The target is a DinB-like domain-containing protein from unclassified Candidatus Eisenbacteria: MTESERLAEELDKALNGGAWHGPSWREALEGVSRQAALGRPIPEAHSIAEIVLHATTWHDVVRRRLEGETPQVPDAEDWPPADLPEDDVWSAVLGRLFESGRALCETVRRFPAERLLEQRPRVDDTWFALISGELQHVLYHAGQIAVLKKSTGRV

The starting design is a 94-residue minibinder: SEELKKEKEELRKEILRLLKYLIRAREKIKDPSLIYDVIAMYAYAQGLYSIWKVLPEEPDLIKILKEVIDEAEENIRRFAKVIFSEEDRKKIFS

In silico complex, binder last:
């Protein structure tokens, strides 16, 4: 197993399950209604819906960087407003989250492990730092969702 | 509220479990595969901390979370020294 394959496995566990440290995104978002996702029970924090859209953006940004692109992320794309007028929109947003996560994991898995410690073009980071930073970012937001879910109430 | 109080107590138990694991992991840091478990604890605890730190009346919980974060960071630094070759460390830090 290469180091890229280990990183991809850790990302997959963080999103889909099998991690020992706490719930995956799939487990944390299970049973979260559209109304709960839009709620802001902690005014200083983003809503669950905003965090989901934010994470989807970064799944795609990191994937594209690994694939050789240089996407820029303006503030409006970093934290898109959560516009969820109906339940099927929320379901579609969740679908896009997990599909972008799957695509990211596949790109990480294919990334040449011998390049992980190479400096990225025009930035002060290695490819390992980009991927591990994304892993930490995914886990960081899993923690936020866990607290927000408990703060919004449920059926 | 009572519901939030009950939820905080359950999260306190979870944080204490993570802290106990981190202490054990610190004593047994020789397996490279453990580093990703420590990274996961670090990032997840930071996520919890980012929300809990704005909740008034929870200084004990915030202190425990900060201890988990600091311990995980220390363990990550130790692993970097153990699992990376001298040549690889030169590439990373040069």
């Amino acid at each position: 197993m290469t180091e890229s394959e280990r990183l991809a496995e850790e990302l997959d566990k963080a999103l889909n399950g099998g991690a020992w440290h706490g719930p995956s995104w799939r487990e944390a978002l299970e049973g979260v209604s559209r109304q709960a996702a839009l709620g802001r029970p902690i005014p200083e924090a983003h809503s669950i819906a905003e965090i989901v859209l934010h994470a989807t953006t970064w799944h795609d940004v990191v994937r594209r960087r690994l694939e050789g692109e240089t996407p820029q992320v303006p503030d409006a794309e970093d934290w898109p407003p959560a516009d969820l007028p109906e339940d099927d929109v929320w379901s579609a947003v969740l679908g896009r989250l997990f599909e972008s996560g799957r695509a990211l994991c596949e790109t990480v898995r294919r990334f040449p492990a011998e390049r992980l410690l190479e400096q990225r073009p025009r930035v002060d980071d290695t490819w390992f730092a980009l991927i591990s930073g994304e892993l930490q970012h995914v886990l960081y937001h899993a923690g936020q969702i866990a607290v927000l879910k408990k703060s919004t109430g449920r059926v | 509220s009572e519901e939030l109080k009950k939820e905080k107590e359950e999260l306190r138990k979870e944080i204490l479990r993570l802290l106990k694991y981190l202490i054990r992991a610190r004593e047994k840091i020789k397996d490279p595969s453990l580093i990703y478990d420590v990274i996961a604890m670090y990032a997840y605890a930071q996520g919890l901390y980012s929300i809990w730190k704005v909740l008034p009346e929870e200084p004990d919980l915030i202190k425990i979370l900060k201890e988990v974060i600091d311990e995980a960071e220390e363990n990550i630094r130790r692993f970097a020294k153990v699992i990376f070759s001298e040549e690889d460390r030169k590439k990373i830090f040069s």

The binder lays its second helix along a target helix that presents Q136, L139, Y140, G143, Q144 and V147. Target loops carrying W20, H21 and I42 flank this largely uncharged strip, and the target's E3, R6 and E10 form a charged edge.

Every structure and change in binding here is computed, not measured. Each variant starts from the best design so far; substitutions are in the binder, and their contact partners belong to the target.

Problem: R17 in helix 1 grazes the target's H21, while Y44 in helix 2 rests on H21, P23, A142 and G143. What do R17M and Y44Q do?

Solution: The predicted effect is negative. M17 finds no lasting partner, and Q44 touches L139 instead. Glutamine probably cannot cover the surface that the ring did, though either substitution could contribute.

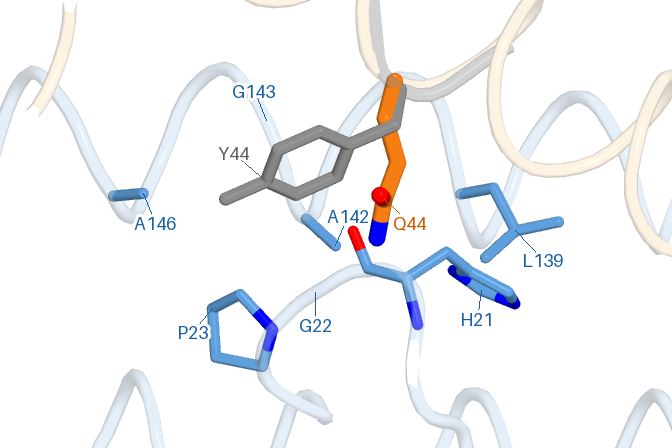
Y44Q near the target's H21, P23, L139 and G143, with the old side chain gray, the new one orange and target residues blue. Throughout, dashed lines are the polar contacts of just the one model drawn; the text goes by what most predictions agree on, which may be fewer bonds.

Problem: In helix 2, S50 touches the target's Y140 and hydrogen-bonds to Q144, and V54 meets E44. How does a variant with S50A and V54I fare?

Solution: It is expected to be a far weaker binder, and its placement is too uncertain to assign contacts. Alanine lacks serine's hydroxyl, so the lost hydrogen bond is a plausible cause.

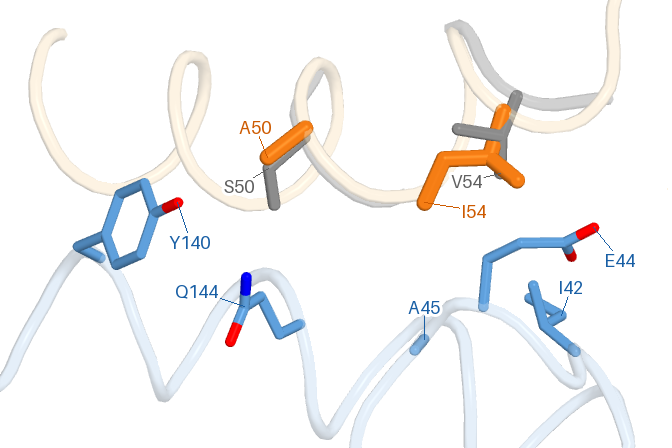
S50A and V54I with the target's E44, Y140 and Q144.

Problem: What if Y44M replaces the ring over the target's G143, while S50H replaces the serine bonded to Q144?

Solution: The pair is predicted to destabilize the complex severely, and no reliable arrangement emerges. Histidine may be too bulky for serine's place, and methionine lacks a flat face.

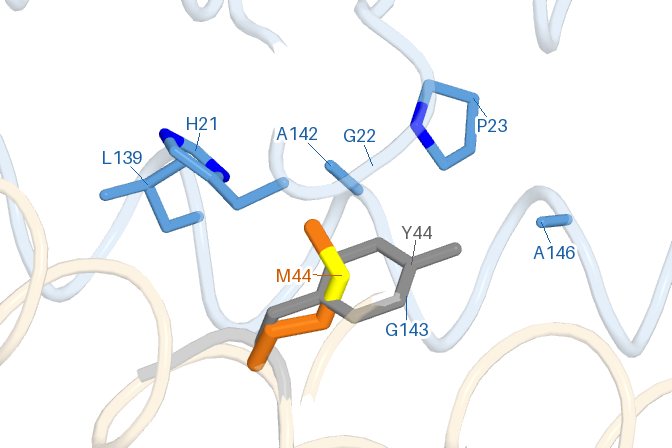
Y44M near the target's H21, P23 and G143.

Problem: L18 in helix 1 brushes the target's H21, and L48 in helix 2 sits against G143. What follows from L18K and L48V?

Solution: Predicted binding is essentially unchanged. K18 skims P23, while V48 touches G143 and V147, so a smaller hydrophobic side chain apparently suffices. Neither substitution is kept.

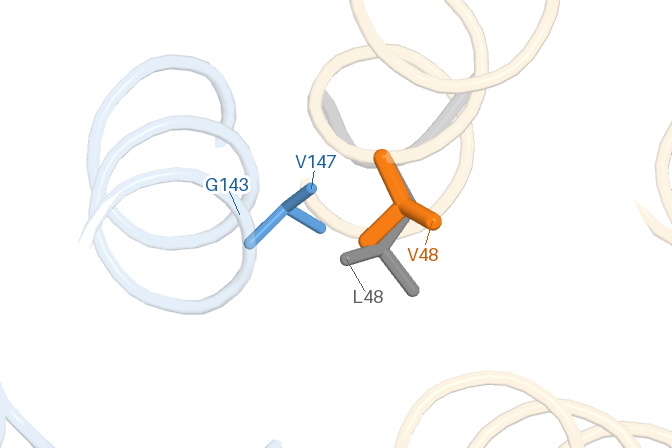
L48V beside the target's G143 and V147.

Problem: I39 in helix 2 leans on the target's Q136, and Y44 spans H21, P23, A142 and G143. Do I39L and Y44F matter?

Solution: The predicted effect is neutral. L39 keeps Q136, and F44 retains the tyrosine's partners except H21, suggesting that the ring matters more than its hydroxyl.

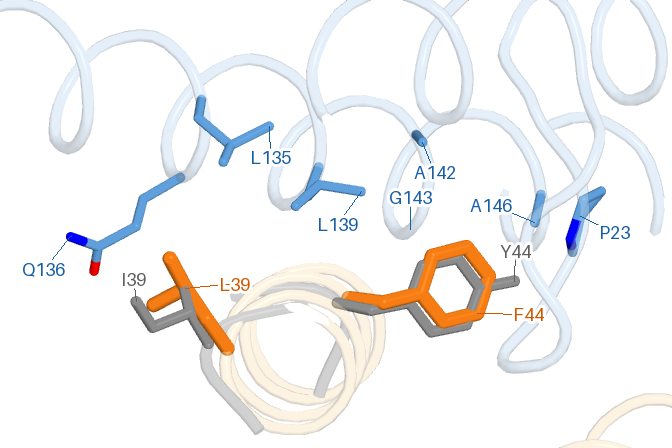
Y44F and I39L with the target's P23, Q136, A142 and G143.

Problem: E7 in helix 1 grazes the target's K150 and S151. Y36 in helix 2 hydrogen-bonds to E3 and lies across it, R6, L7 and E10. What about E7Q with Y36K?

Solution: This variant is predicted to diminish binding. Q7 settles against K150 and the binder's W52 reaches V147, but K36 only brushes E10, and the binder's A40 loses L139. A positive charge near glutamates seems a poor trade for the tyrosine's broad contact.

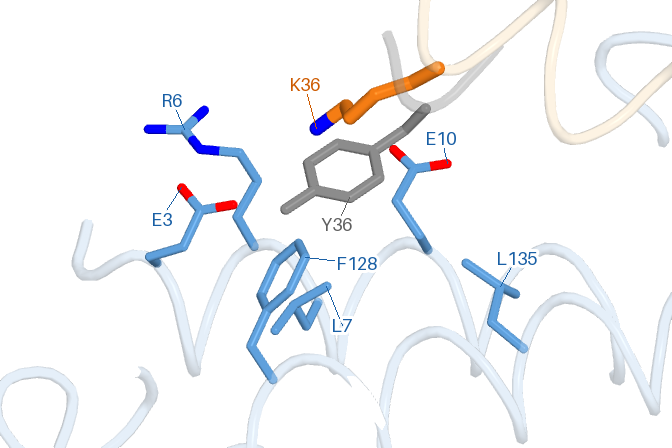
Y36K among the target's E3, R6, L7 and E10.

Problem: The binder's Y44 and L48 both cover the target's G143. How does the complex respond to Y44E and L48S?

Solution: A weaker binder is expected. S48 hydrogen-bonds to the backbone of G143, but E44 makes only glancing contacts. This patch probably prefers nonpolar cover to a carboxylate.

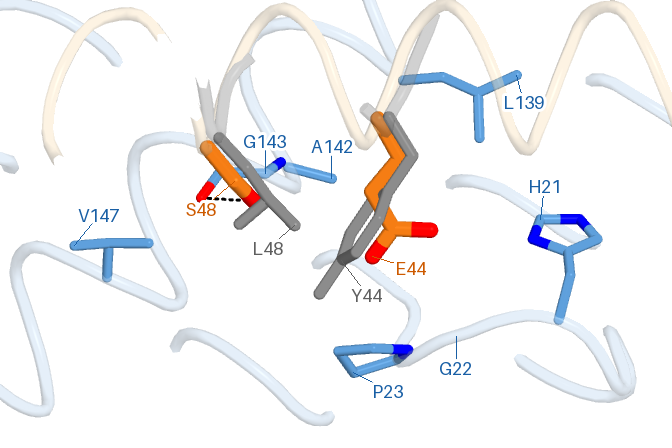
Y44E and L48S near the target's H21, P23, G143 and V147.

Problem: In helix 2, A40 touches the target's H21 and L139, and I51 touches Q144 and V147. What comes of A40L and I51V?

Solution: They are predicted to destabilize the complex, so the starting design stays. L40 adds E10 and L135, and V51 adds I42, while the binder's Y44 loses H21. These contacts do not readily explain the decline.

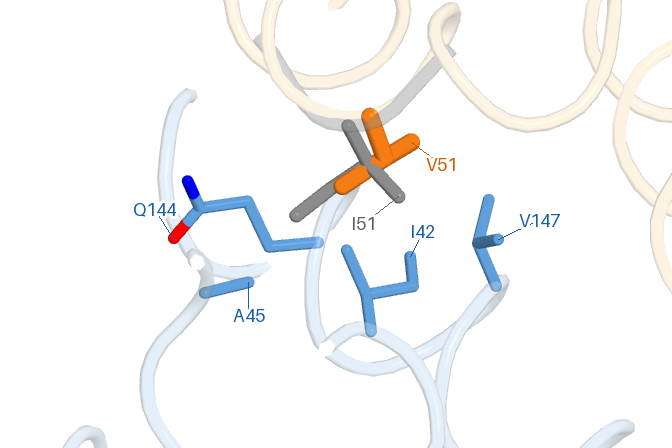
I51V with the target's I42, Q144 and V147.

Problem: S33 in helix 2 has no regular partner, and I51 lies against the target's Q144 and V147. What do S33K and I51L bring?

Solution: The predicted effect is positive, and both are carried forward. K33 only skims R6, whereas L51 keeps the old partners and reaches L148. Leucine's shape may fit better, although its contribution is not isolated.

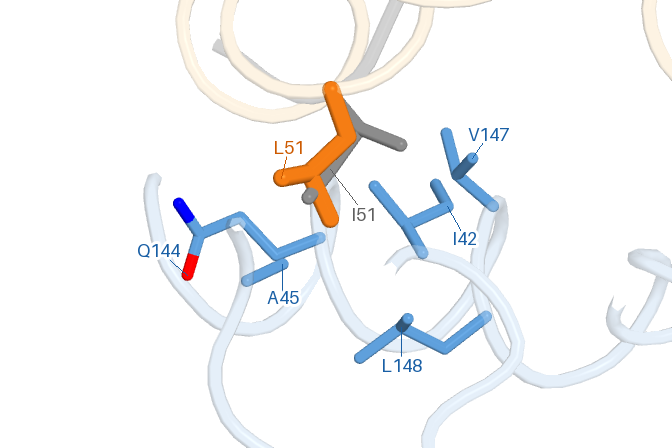
I51L with the target's Q144, V147 and L148.

Problem: L19 in helix 1 makes no lasting target contact, and A40 sits by the target's H21 and L139. What happens with L19F and A40V?

Solution: The pair is predicted to boost binding greatly, giving a new best design so far. V40 contacts L135 and L139, while F19 still lacks a partner. The binder shifts, bringing L61 and I64 of helix 3 onto I42 and K150, respectively; its D37 loses a hydrogen bond to W20, and its L51 leaves L148. Valine may suit a small hydrophobic hollow, but F19 could also act through the binder's fold.

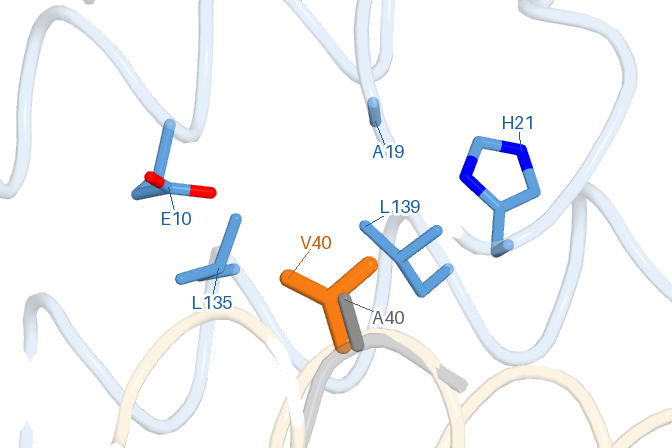
A40V near the target's H21, L135 and L139.

Problem: L55, in a binder loop, rests on the target's I42, and L65 in helix 3 grazes V147. Where do L55K and L65T lead?

Solution: The predicted effect is strongly negative. K55 has no stable contact, T65 still grazes V147, and the binder's I64 loses S151 and R154. The leucines probably help cover I42 and hold helix 3 in place.

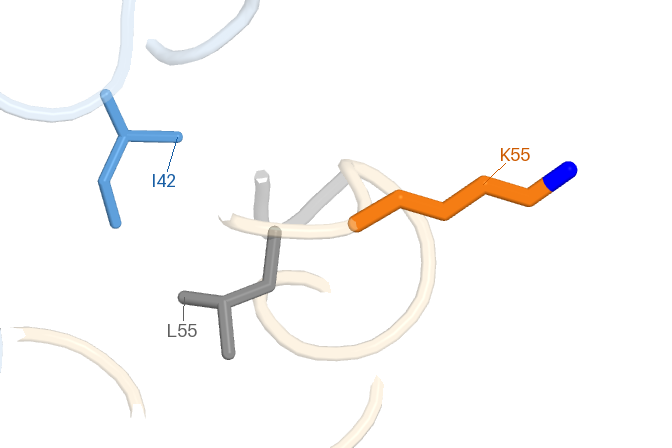
L55K beside the target's I42.

Problem: I39 and A43 in helix 2 both touch the target's Q136. What is the effect of I39L with A43D?

Solution: Predicted binding holds about level, and the pair is not adopted. Both new residues still meet Q136, whose polar amide may make an aspartate tolerable.

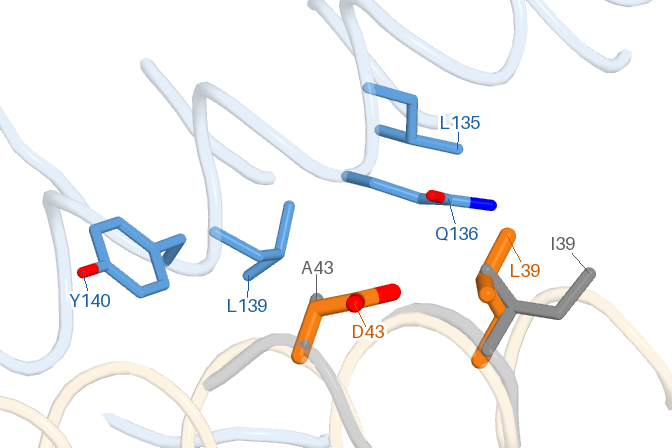
A43D and I39L with the target's Q136, L139 and Y140.

Problem: V40 lies against the target's L135 and L139, and L61 against I42. How do V40T and L61F compare?

Solution: Little change in binding is expected, and neither is retained. T40 keeps both leucines, perhaps because threonine resembles valine in shape. F61 adds P41 and S151, while the binder's L51 and L55 lose I42.

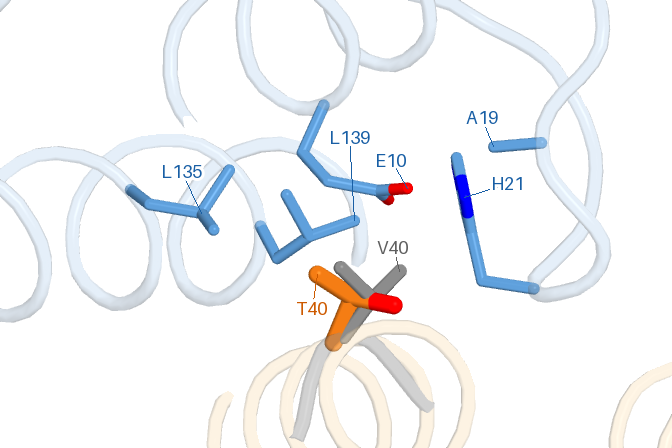
V40T near the target's L135 and L139.

Problem: L51 now touches the target's I42, Q144 and V147, and I64 touches V147, K150, S151 and R154. What results from L51Y and I64A?

Solution: The predicted effect is again neutral, so the best design so far stands. Y51 extends to A45 and L148, while A64 keeps only K150 and S151. Gains may offset losses, or both positions may accept these changes.

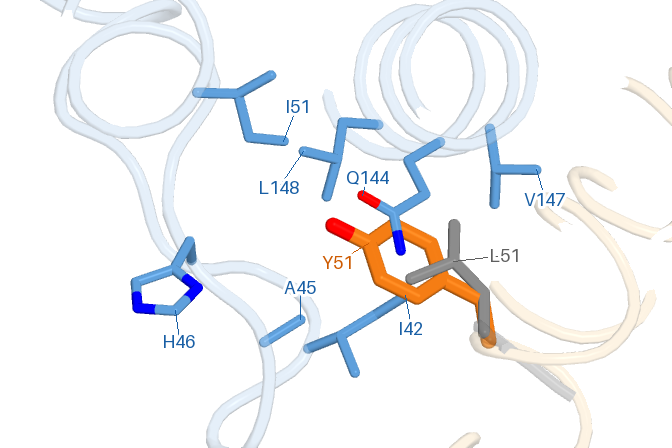
L51Y among the target's I42, A45, Q144, V147 and L148.

Problem: D37 in helix 2 touches the target's W20 and sits near the similarly charged E10, while I64 meets V147, K150, S151 and R154. What do D37P and I64S change?

Solution: The variant is expected to bind about as well and is set aside. P37 keeps W20 without the charge, and S64 touches K150 and hydrogen-bonds to S151. Reduced repulsion and the new bond may compensate for lost packing.

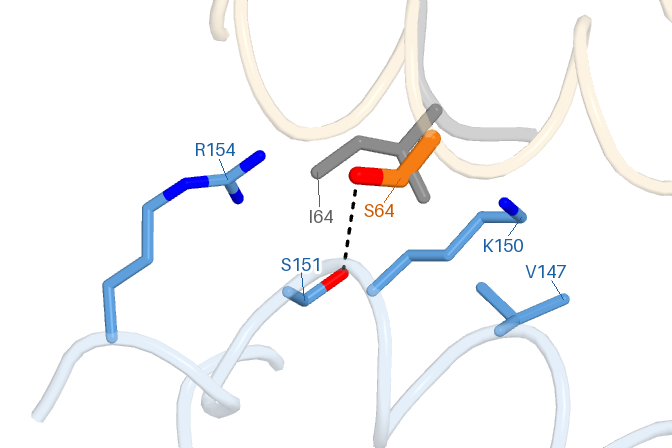
I64S with the target's V147, K150, S151 and R154.

Problem: K33 now rests on the target's R6, and L51 on I42, Q144 and V147. What if K33H accompanies L51I, a return to the original residue?

Solution: Together they are predicted to diminish binding sharply. H33 keeps R6, but I51 loses I42, and the binder shifts, pulling its L61 off I42 and its I64 off K150. Branching close to the backbone may suit position 51 poorly, consistent with the valine variant, though neither was tested alone.

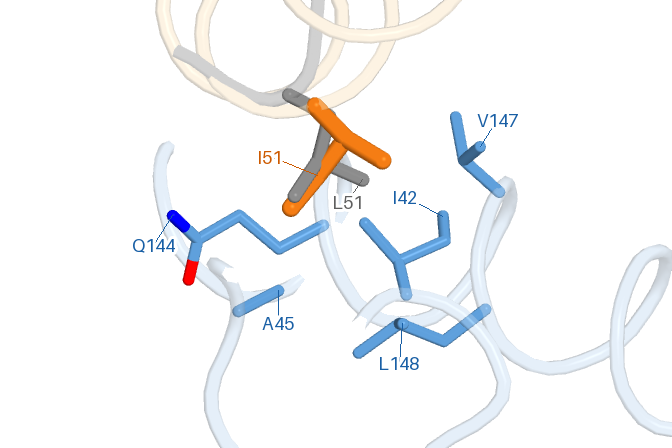
L51I with the target's I42, Q144 and V147.

The best design overall carries L19F, S33K, A40V and I51L. Its interface is modelled with confidence, and it is expected to be a far stronger binder than the starting design.

Its sequence is: SEELKKEKEELRKEILRLFKYLIRAREKIKDPKLIYDVIVMYAYAQGLYSLWKVLPEEPDLIKILKEVIDEAEENIRRFAKVIFSEEDRKKIFS

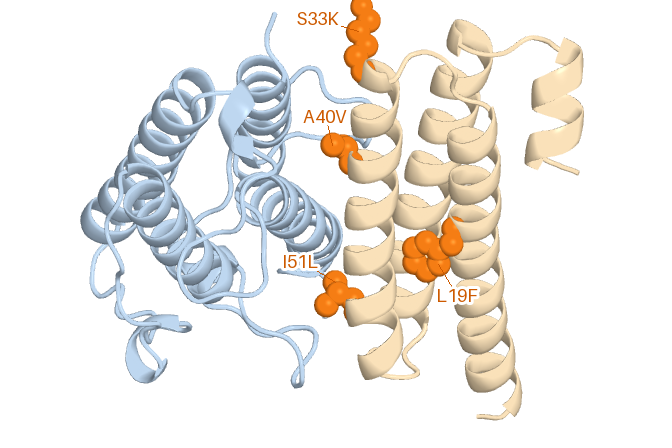
The whole final complex, with the target pale blue, the binder pale orange and side chains that differ from the start as orange spheres.

Because substitutions come in pairs, preferences at single positions are inferences. The predictions favor an interface built on the binder's helix 2: tyrosine at 36 across the charged edge, a compact branched residue at 40 against L135 and L139, an aromatic ring at 44 over A142 and G143, serine at 50 bonded to Q144, and leucine at 51 against I42 and V147. Hydrophobic residues at binder positions 55 and 61 also cover I42. In helix 3, E67 and E71 form salt bridges with the target's K150, while R78, F79 and V82 lie against its W20.

Binder positions 37, 39, 43 and 64 appear more forgiving. The predictions argue against removing the rings at 36 and 44, replacing serine 50, placing lysine at 55, or using isoleucine or valine at 51.